# Fitting an antibody to a two-helix surface on a peptidoglycan binding-like domain

The antibody covers a mostly greasy patch on its target: two helices, with the loops beside them, offering aromatic and aliphatic side chains ringed by a few lysines. The target is a peptidoglycan binding-like domain-containing protein from Bacillales, possibly one domain of a longer chain. Everything here is in silico: structures and outcomes alike come from a model's view of the interface, not from measurements.

Target: MVVNNGGNLSIAYFIAYLNLIIQAKQCSVICAQQYMLEKFFKGNPNHFGPVTYQSFIQATGVINK

Starting antibody, heavy then light: VH: QVQLVQSGAEVKKPGSSVKVSCKASGGKLAFNPLSWVRQAPGQGLEWMGWILAILGLINYAQKFQGRVIITADESSNTAYMELNSLKSEDTAVYYCAKDGELYLDDDVELLILTIGIWGQGTMVTVSS VL: DIVLTQTPLSLPVSLGDQASISCRSSQSAPDSNAIYLLHWYLQKPGQSPKLLIYKVSNRASGVPDRFSGSGSGTDFTLKISRVEAEDLGVYFCSQEHNKLLVTFGAGTKLELK

The two are predicted to dock like this:
């Protein structure tokens, strides 16, 4: 996978990493979502552009915890 | 294509530390897990831990807990493994290796830690 | 603690033979998904390991179809239908445990008789 600022990070990518955070941090989906916003997106939803953020939001909708 | 290039061989005394570097090219290492695996001469593979730098997540094998420190520098696209309090049994080739495939299946929506891209290895010899 | 037991530790063959390598996990999976996370690697002499099979039976990119993986529960098998010279080396199975930890088997050396 080749990634740059504003790269095409997929819904599947974010699902995998939200689940990883939930397991590694023993936290809820909401906690994992906030962690992703702070660490991955650097506190800025548009850090990698709106398409990437939309994929992340869709991934949070898929996660059942 | 992502490539992983490691620092050169090292000879160390018992009780000292070693820090091996792993520089990625052809892609950013921060966005995917990167593992460290070692192999003593004539022996099998021993997983040491992984780092997912973009999320600041690190996990170590229990055997190495307290002696190994895995870090990454996103600006230089380089990961590091530091092993402290070296003993002769730490003599090994140390590999960095990157996850080669993301997988989502019906029952598991998790990253599969298939280690598909390997560095060339760094020989660390611990002798008095 | 998961232990992966590979048998045999050494498998002498002639070119063209079929070969079969076993990997047994010491634990029933903590959940059904741990069983899916068994992989096979080949390390040729003087080289870094290379992924062959992931998730029990899926061939990695560029791996010939003479390699196949199977298994369930705690018992898994790698088969080579016709051994070629480039297949010689040490085969390792690996398993992810709790989706955060990785364990390797001790290896099986495929070598000429």

Numbering is sequential along each chain. "Heavy" and "light" mark antibody residues; the rest belong to the target.

In the starting model, the heavy chain does most of the work. Heavy F31 (CDR-H1) sits among target V3, L9, F40 and F48. Heavy L55 (CDR-H2) rests against target Y17, I21 and F40, and its backbone hydrogen-bonds to target Y35. Heavy W50 and L57 lie on target L20. The light chain contributes at the edge, with light L100 against target Q23 and A24 and the backbone of light N98 bonded to target Q23. Each round below changed the best design so far, the incumbent.

## 1. Heavy L55W

Heavy L55W, in CDR-H2, came out far behind in the prediction, so the incumbent stayed. Heavy L55 had been wedged among target Y17, I21 and F40, with its backbone bonded to target Y35. With tryptophan there, the model no longer settled on a reliable placement, so there are no new contacts to read. The likely reason is size: the indole is much bulkier than leucine in a spot already lined with large side chains.

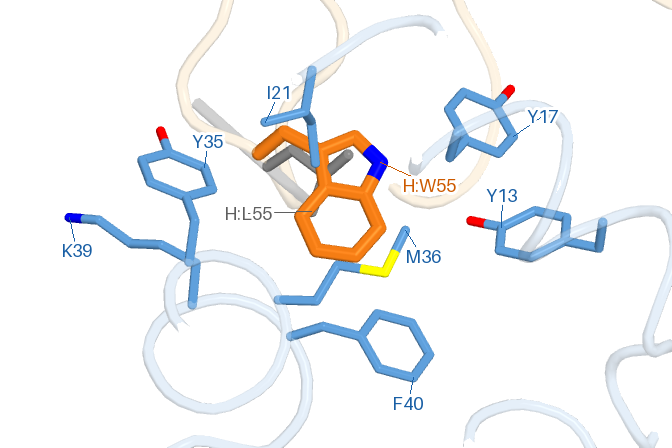
Close-up of heavy L55W, old side chain gray and new one orange, with target Y13, Y17, I21, Y35, M36, K39 and F40 in blue. In every panel, a dashed line is a polar contact in that particular model; a bond that most other predictions lack is treated as absent in the text.

## 2. Heavy F31W/W50L/L55E

This round combined heavy F31W in CDR-H1 with heavy W50L and L55E in CDR-H2. The triple mutant was a far poorer predicted binder, and the incumbent was kept. Before the change, heavy F31 touched target V3, L9, F40 and F48, heavy W50 touched target L20, and heavy L55 touched target Y17, I21 and F40. No trustworthy arrangement came back for the variant. A negative charge at heavy 55 would probably sit badly against those nonpolar neighbors, but three mutations at once leave the blame unassigned.

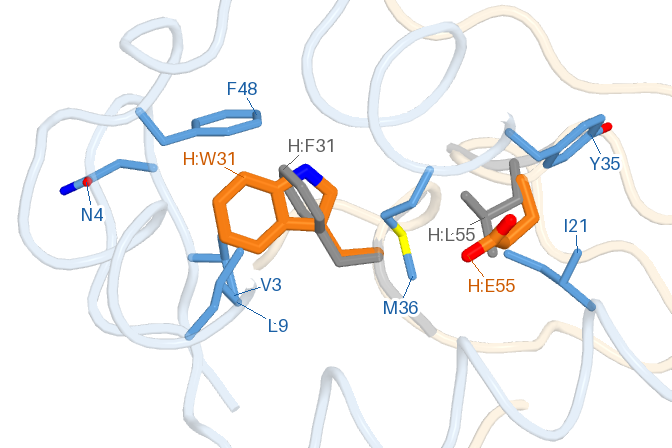
Close-up of heavy F31W and L55E, the variant laid onto the earlier design's pose, with target V3, N4, L9, I21, Y35, M36 and F48.

## 3. Heavy F31W

Heavy F31W was then tried alone, and it was predicted to weaken binding by a large margin; the incumbent held. The tryptophan still touched target L9 and F48 and kept a backbone hydrogen bond to target Y17. It lost target V3 and F40, along with the backbone bond to target Y13. Heavy L102 and L104 picked up target Y17 and A12, while light N98 lost its bond to target Q23. Both side chains are aromatic, so the extra bulk of tryptophan is the likelier problem.

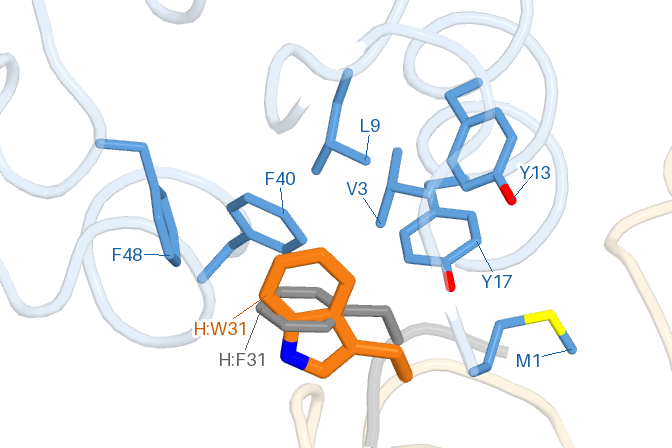
Close-up of heavy F31W with target M1, V3, L9, Y13, Y17, F40 and F48.

## 4. Heavy K28T, light N98P/L100P

Here heavy K28T in CDR-H1 was joined by light N98P and L100P in CDR-L3. Together they were predicted to bind far worse, and the incumbent remained. Heavy 28 had no lasting contact with the target before or after. The light chain changed more: the backbone bond from light N98 to target Q23 disappeared, as did the packing of light L100 on target Q23 and A24. Two prolines probably stiffened and reshaped the loop, though the round can't separate one from the other.

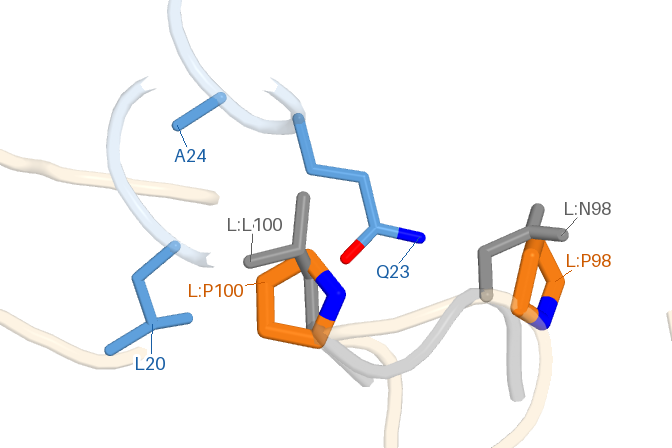
Close-up of light L100P and N98P with target L20, Q23 and A24.

## 5. Heavy P33L

Heavy P33L, in CDR-H1, came out ahead in the prediction and became the new incumbent. Heavy P33 had only grazed target Y17, whereas the leucine settled against target L20. There were costs: heavy F31 lost a backbone bond to target Y17, heavy L55 lost its packing on that same tyrosine, and heavy L57 let go of target L20. The gain may come from a longer, more flexible nonpolar side chain meeting a nonpolar partner, but a tally of contacts alone wouldn't have predicted it.

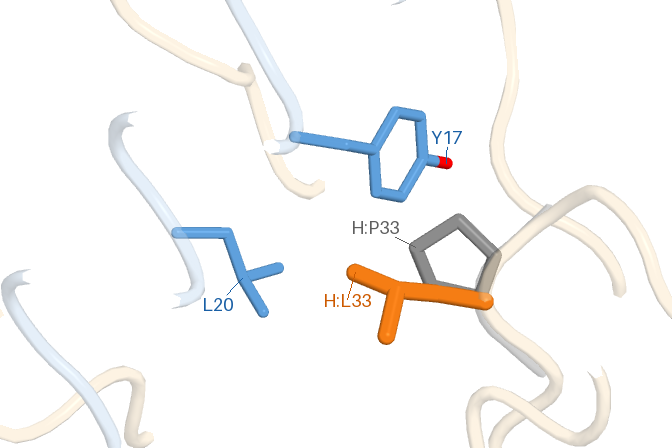
Close-up of heavy P33L with target Y17 and L20.

## 6. Heavy Y103S/D105N/L111I

Three CDR-H3 mutations went in together: heavy Y103S, D105N and L111I. The modelled interaction got weaker, so the P33L design stayed the incumbent. Heavy Y103 had brushed target M1, and the serine reached nothing. Heavy 105 had no steady partner in either version. At heavy 111, leucine had lain on target Y17 and L20, while isoleucine lay on target A16 and Y17. Less nonpolar surface in the loop could explain part of the drop, but the contact changes are small and the cause is open.

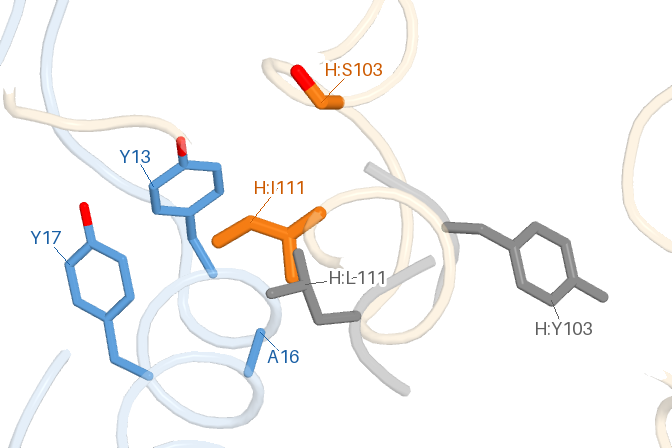
Close-up of heavy L111I and Y103S, the old binder laid onto the new pose, with target Y13, A16 and Y17.

## 7. Heavy I54K

Heavy I54K, in CDR-H2, was predicted to bind far worse, and the incumbent stood. Oddly, the lysine still lay against target F40, just as the isoleucine had. Nearby, heavy N32 gained a hydrogen bond to target Y17 and heavy L57 lost its contact with target K25. The contacts therefore don't show an obvious break. A fair inference is that a positive charge is poorly served beside a phenylalanine, in a region where the target already has lysines.

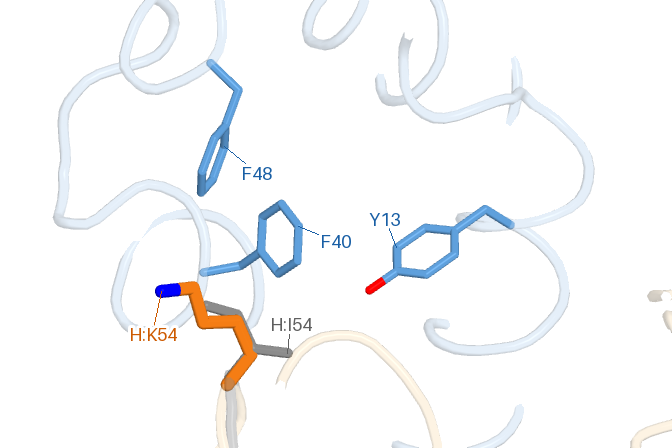
Close-up of heavy I54K with target Y13, F40 and F48.

## 8. Heavy L52V/L102P/L111I

Heavy L52V in CDR-H2 was combined with heavy L102P and L111I in CDR-H3. The trio was predicted to strengthen binding and became the new incumbent. The whole antibody shifted on the target. Heavy P102 now touched target A12, Y13 and A16, where leucine had touched only A16. Heavy V52 kept target Y17 but dropped L20, and heavy I111 ended up with no steady contact. Elsewhere, heavy F31 gained target N5, heavy L55 regained Y17, heavy L57 gained I21, and heavy L33 lost L20. Smaller side chains may have allowed a closer fit, but no single mutation can claim the result.

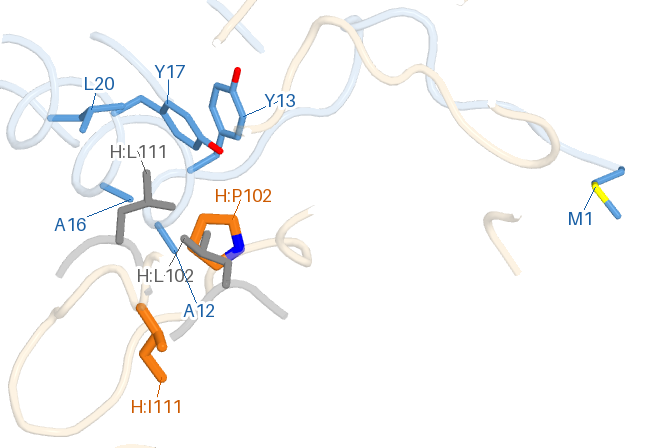
Close-up of heavy L102P and L111I with target M1, A12, Y13, A16, Y17 and L20.

## 9. Heavy G56D

Heavy G56D, in CDR-H2, came out level with the incumbent, which was retained. Glycine had merely skimmed target Y35. Aspartate formed a salt bridge with target K39 and a backbone hydrogen bond to target Y35. Heavy L33 also regained target L20, while heavy F31 lost N5. The charges are well matched, yet the prediction barely moved; perhaps a salt bridge at a watery edge repays little more than it costs.

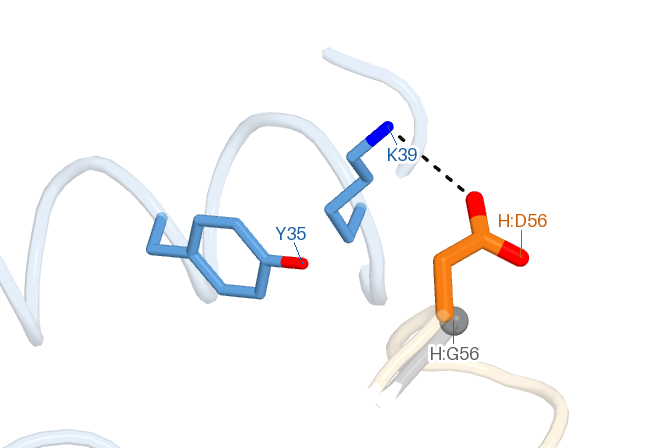
Close-up of heavy G56D with target Y35 and K39.

## 10. Heavy L33P

Heavy L33P put back the residue the starting antibody carried at this position. It was a far poorer predicted binder, and the incumbent was unchanged. The backbone of heavy L33 had been bonded to target Y17; proline lost that bond and packed on the same tyrosine instead. Heavy F31 picked up a backbone bond to Y17, but heavy P102 let go of target A12. Proline's rigid ring and reduced capacity for backbone hydrogen bonding probably both count against it.

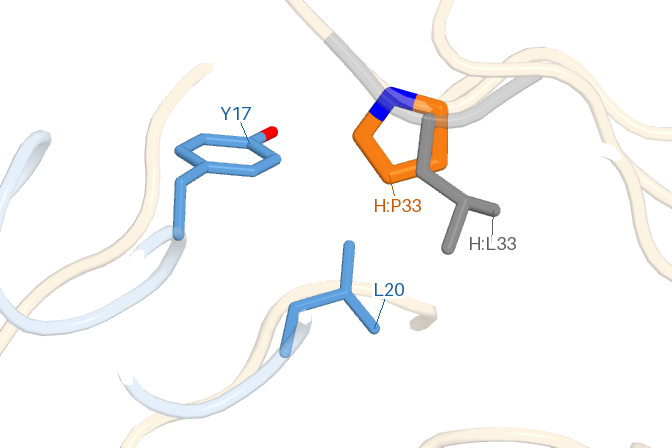
Close-up of heavy L33P with target Y17 and L20.

## 11. Heavy F31S/V52W/V108L

This round joined heavy F31S in CDR-H1, V52W in CDR-H2 and V108L in CDR-H3. It fell far behind in the prediction, leaving the incumbent in place. Heavy F31 had been in touch with target N5, G6, L9, Y13, F40 and F48, heavy V52 with Y17, and heavy V108 with I15. The model gave no dependable pose for the variant. Serine is small and polar where a large aromatic had been, and tryptophan is far bulkier than valine; either could do the damage.

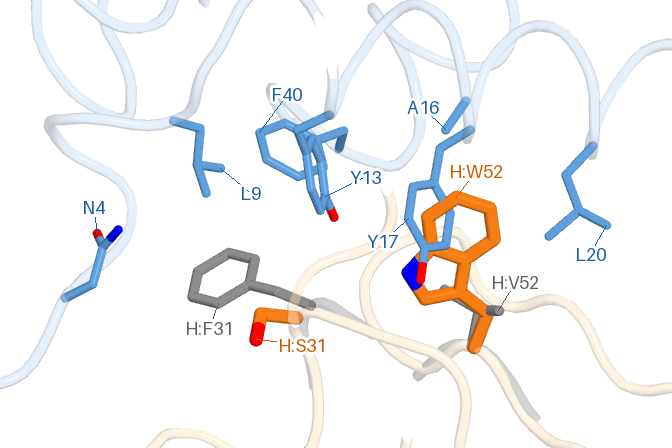
Close-up of heavy F31S and V52W, the variant laid onto the earlier design's pose, with target N4, L9, Y13, A16, Y17, L20 and F40.

## 12. Heavy L55N/Y103G/L104I

Heavy L55N in CDR-H2 came with heavy Y103G and L104I in CDR-H3. The combination was predicted to weaken binding greatly, and the incumbent carried on. Heavy L55 had packed on target Y17, I21 and F40, heavy L104 on A12, and heavy Y103 had only grazed A12. Again the variant's placement was too uncertain to interpret. Polar asparagine in a nonpolar pocket is a plausible culprit, though not an isolated one.

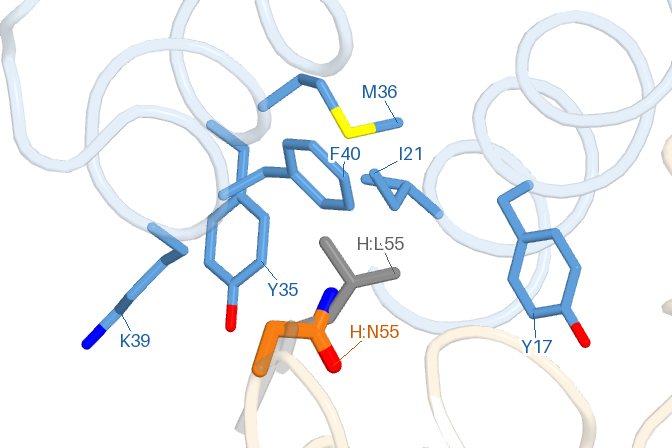
Close-up of heavy L55N, the variant laid onto the earlier design's pose, with target Y17, I21, Y35, M36, K39 and F40.

## 13. Heavy K28N/I54M, light K99Y

Heavy K28N, heavy I54M and light K99Y were made together. The prediction was essentially a tie, so the incumbent was not replaced. Heavy M54 held target F40 and F48 exactly as isoleucine had. Light Y99 packed on target N19 and L20, where lysine had only brushed L20, and heavy N28 lost a faint contact with N4 and N5. Methionine is nonpolar like isoleucine, which probably explains why heavy 54 kept its footing.

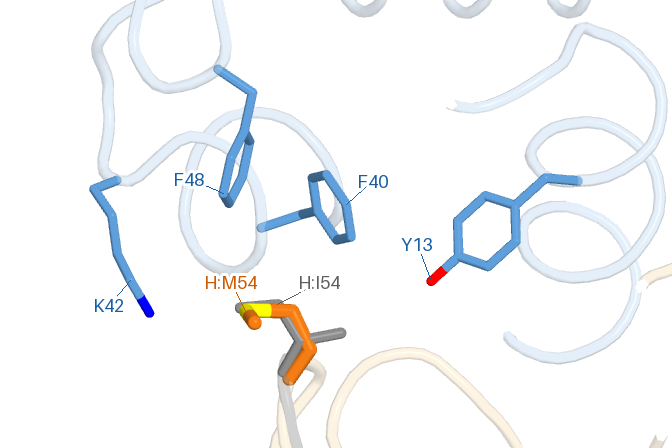
Close-up of heavy I54M with target Y13, F40, K42 and F48.

## 14. Heavy L55I

Heavy L55I drew even with the incumbent in the prediction and was not carried forward. Isoleucine kept target I21 and F40 and the backbone bond to Y35, swapping Y17 for contacts with Y35 and K39. Heavy L57 traded Y35 for A24, and heavy F31 lost N5. The two side chains have the same size and greasiness, so a near-even result makes sense.

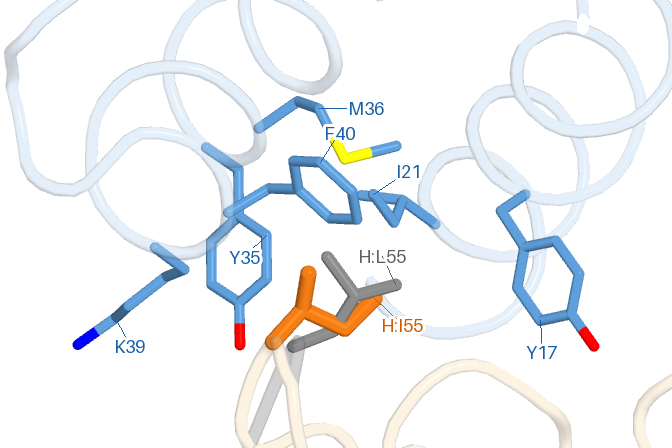
Close-up of heavy L55I with target Y17, I21, Y35, M36, K39 and F40.

## 15. Heavy F31Y/V52L, light K99S

Heavy F31Y, heavy V52L and light K99S were tested as a set. They were predicted to bind worse, and the incumbent kept its place. Heavy Y31 retained target F40 and the backbone bond to Y13 but lost N5, G6, L9 and F48. Heavy L52 still lay on Y17, and light S99 still just grazed L20. Heavy L33 gained Y17 as heavy L55 lost it. Tyrosine's added hydroxyl may suit this greasy site poorly, though the other two mutations blur the reading.

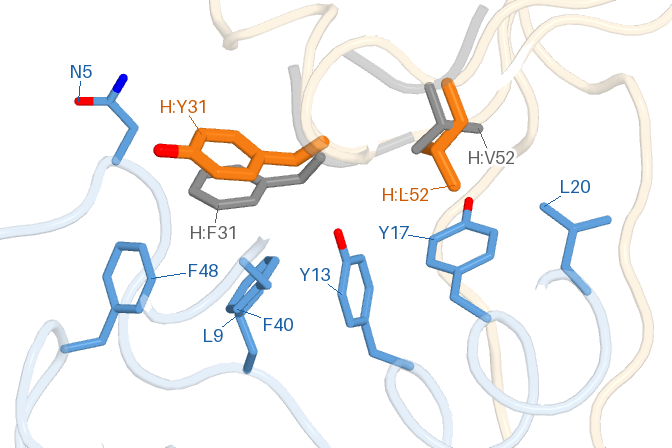
Close-up of heavy F31Y and V52L with target N5, L9, Y13, Y17, L20, F40 and F48.

## 16. Heavy L55M

Heavy L55M made no real difference to the predicted binding, and the incumbent stayed. Methionine held every contact leucine had, including the backbone bond to target Y35, and added Y13 and M36. Heavy L33 also touched L20 again. The extra contacts brought no visible gain, perhaps because a flexible side chain pays more to be held still.

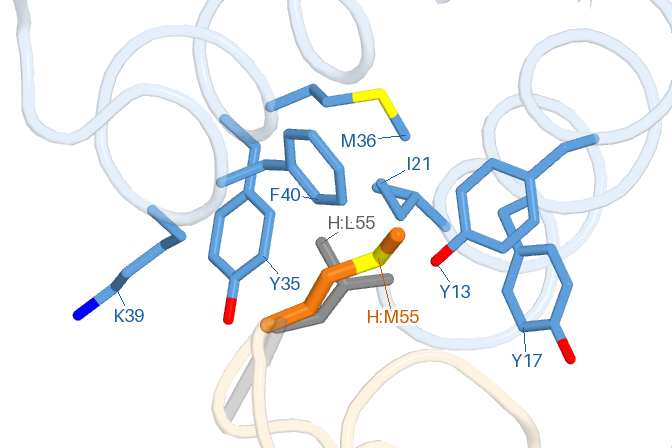
Close-up of heavy L55M with target Y13, Y17, I21, Y35, M36, K39 and F40.

## 17. Heavy L104K

Heavy L104K, in CDR-H3, left the modelled interaction about as strong as before, with the incumbent retained. Leucine had packed on target A12; lysine had no steady partner, and heavy P102 lost Y13. A small alanine offers little surface to lose, which may be why the change cost so little.

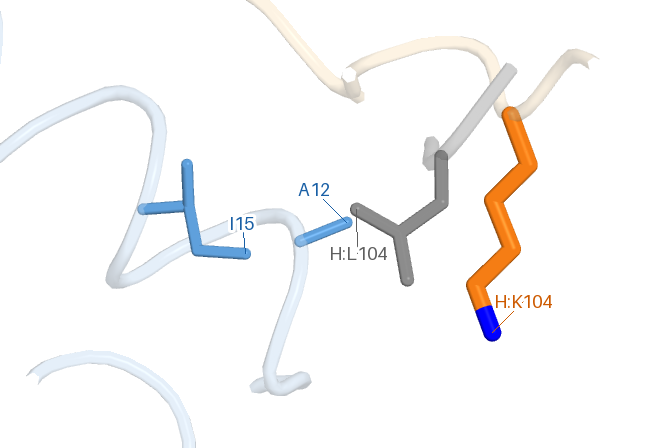
Close-up of heavy L104K with target A12 and I15.

## 18. Heavy G27N/I54V/L57R

Heavy G27N in CDR-H1 was paired with heavy I54V and L57R in CDR-H2. The set was predicted to bind far worse, and the incumbent survived. Heavy I54 had sat on target F40 and F48, and heavy L57 on I21, K25 and Y35; heavy G27 had touched nothing. The variant had no pose worth reading. Arginine beside target K25 would put two positive charges together, a likely but unproven cause.

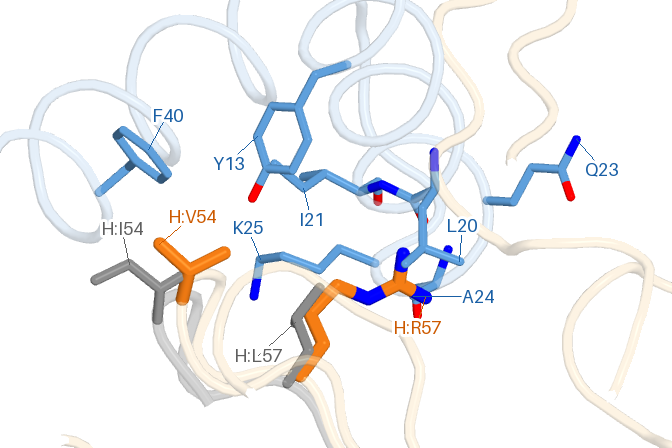
Close-up of heavy I54V and L57R, the variant laid onto the earlier design's pose, with target Y13, L20, I21, Q23, A24, K25 and F40.

## The final design

The overall best is the design from round 8, carrying heavy P33L, L52V, L102P and L111I. It is a far better predicted binder than the starting antibody, and its modelled interface is a confident one.

Final antibody, heavy then light: VH: QVQLVQSGAEVKKPGSSVKVSCKASGGKLAFNLLSWVRQAPGQGLEWMGWIVAILGLINYAQKFQGRVIITADESSNTAYMELNSLKSEDTAVYYCAKDGEPYLDDDVELIILTIGIWGQGTMVTVSS VL: DIVLTQTPLSLPVSLGDQASISCRSSQSAPDSNAIYLLHWYLQKPGQSPKLLIYKVSNRASGVPDRFSGSGSGTDFTLKISRVEAEDLGVYFCSQEHNKLLVTFGAGTKLELK

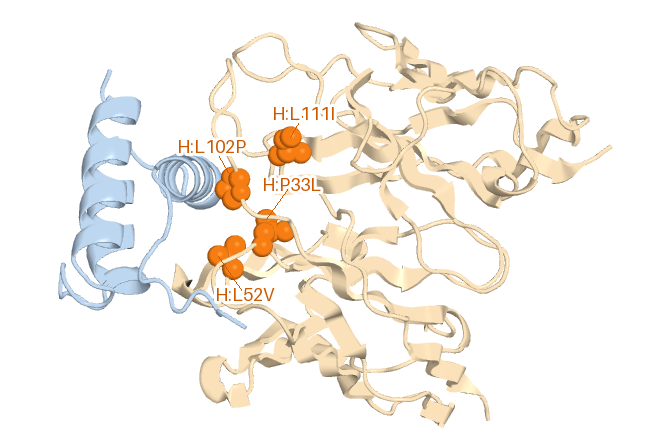
The whole final complex, target pale blue and binder pale orange, with the side chains that differ from the start as orange spheres.

## What this target wants from a binder

The predictions favor a nonpolar heavy-chain surface laid over target Y17, L20, I21 and F40. Heavy 55 is central: leucine, isoleucine and methionine were interchangeable, while tryptophan alone failed badly. Glutamate and asparagine appeared only in failed combinations, so the case against polar groups there is suggestive. Heavy 31 favors phenylalanine. Tryptophan was much worse by itself, and tyrosine and serine lost in company.

Heavy 33 favors leucine over proline, a preference seen in both directions. Heavy 54 wants an uncharged, nonpolar side chain: lysine was clearly harmful, methionine was tolerated within a neutral set, and valine remains unresolved. Heavy 57 sits on target I21, K25 and Y35 as leucine, and arginine there is a doubtful choice.

Valine at heavy 52, proline at 102 and isoleucine at 111 are favored as a group; their separate contributions are unknown, and heavy L111I also appeared in a losing set. In CDR-L3, light L100 covers target Q23 and A24, and prolines at light 98 and 100 are best avoided together.

The rim is more forgiving. Heavy 56 accepted aspartate and heavy 104 accepted lysine, neither with a predicted gain. For this target, the predictions favor well-fitted, medium-sized greasy side chains at the center, with charge kept to the edges.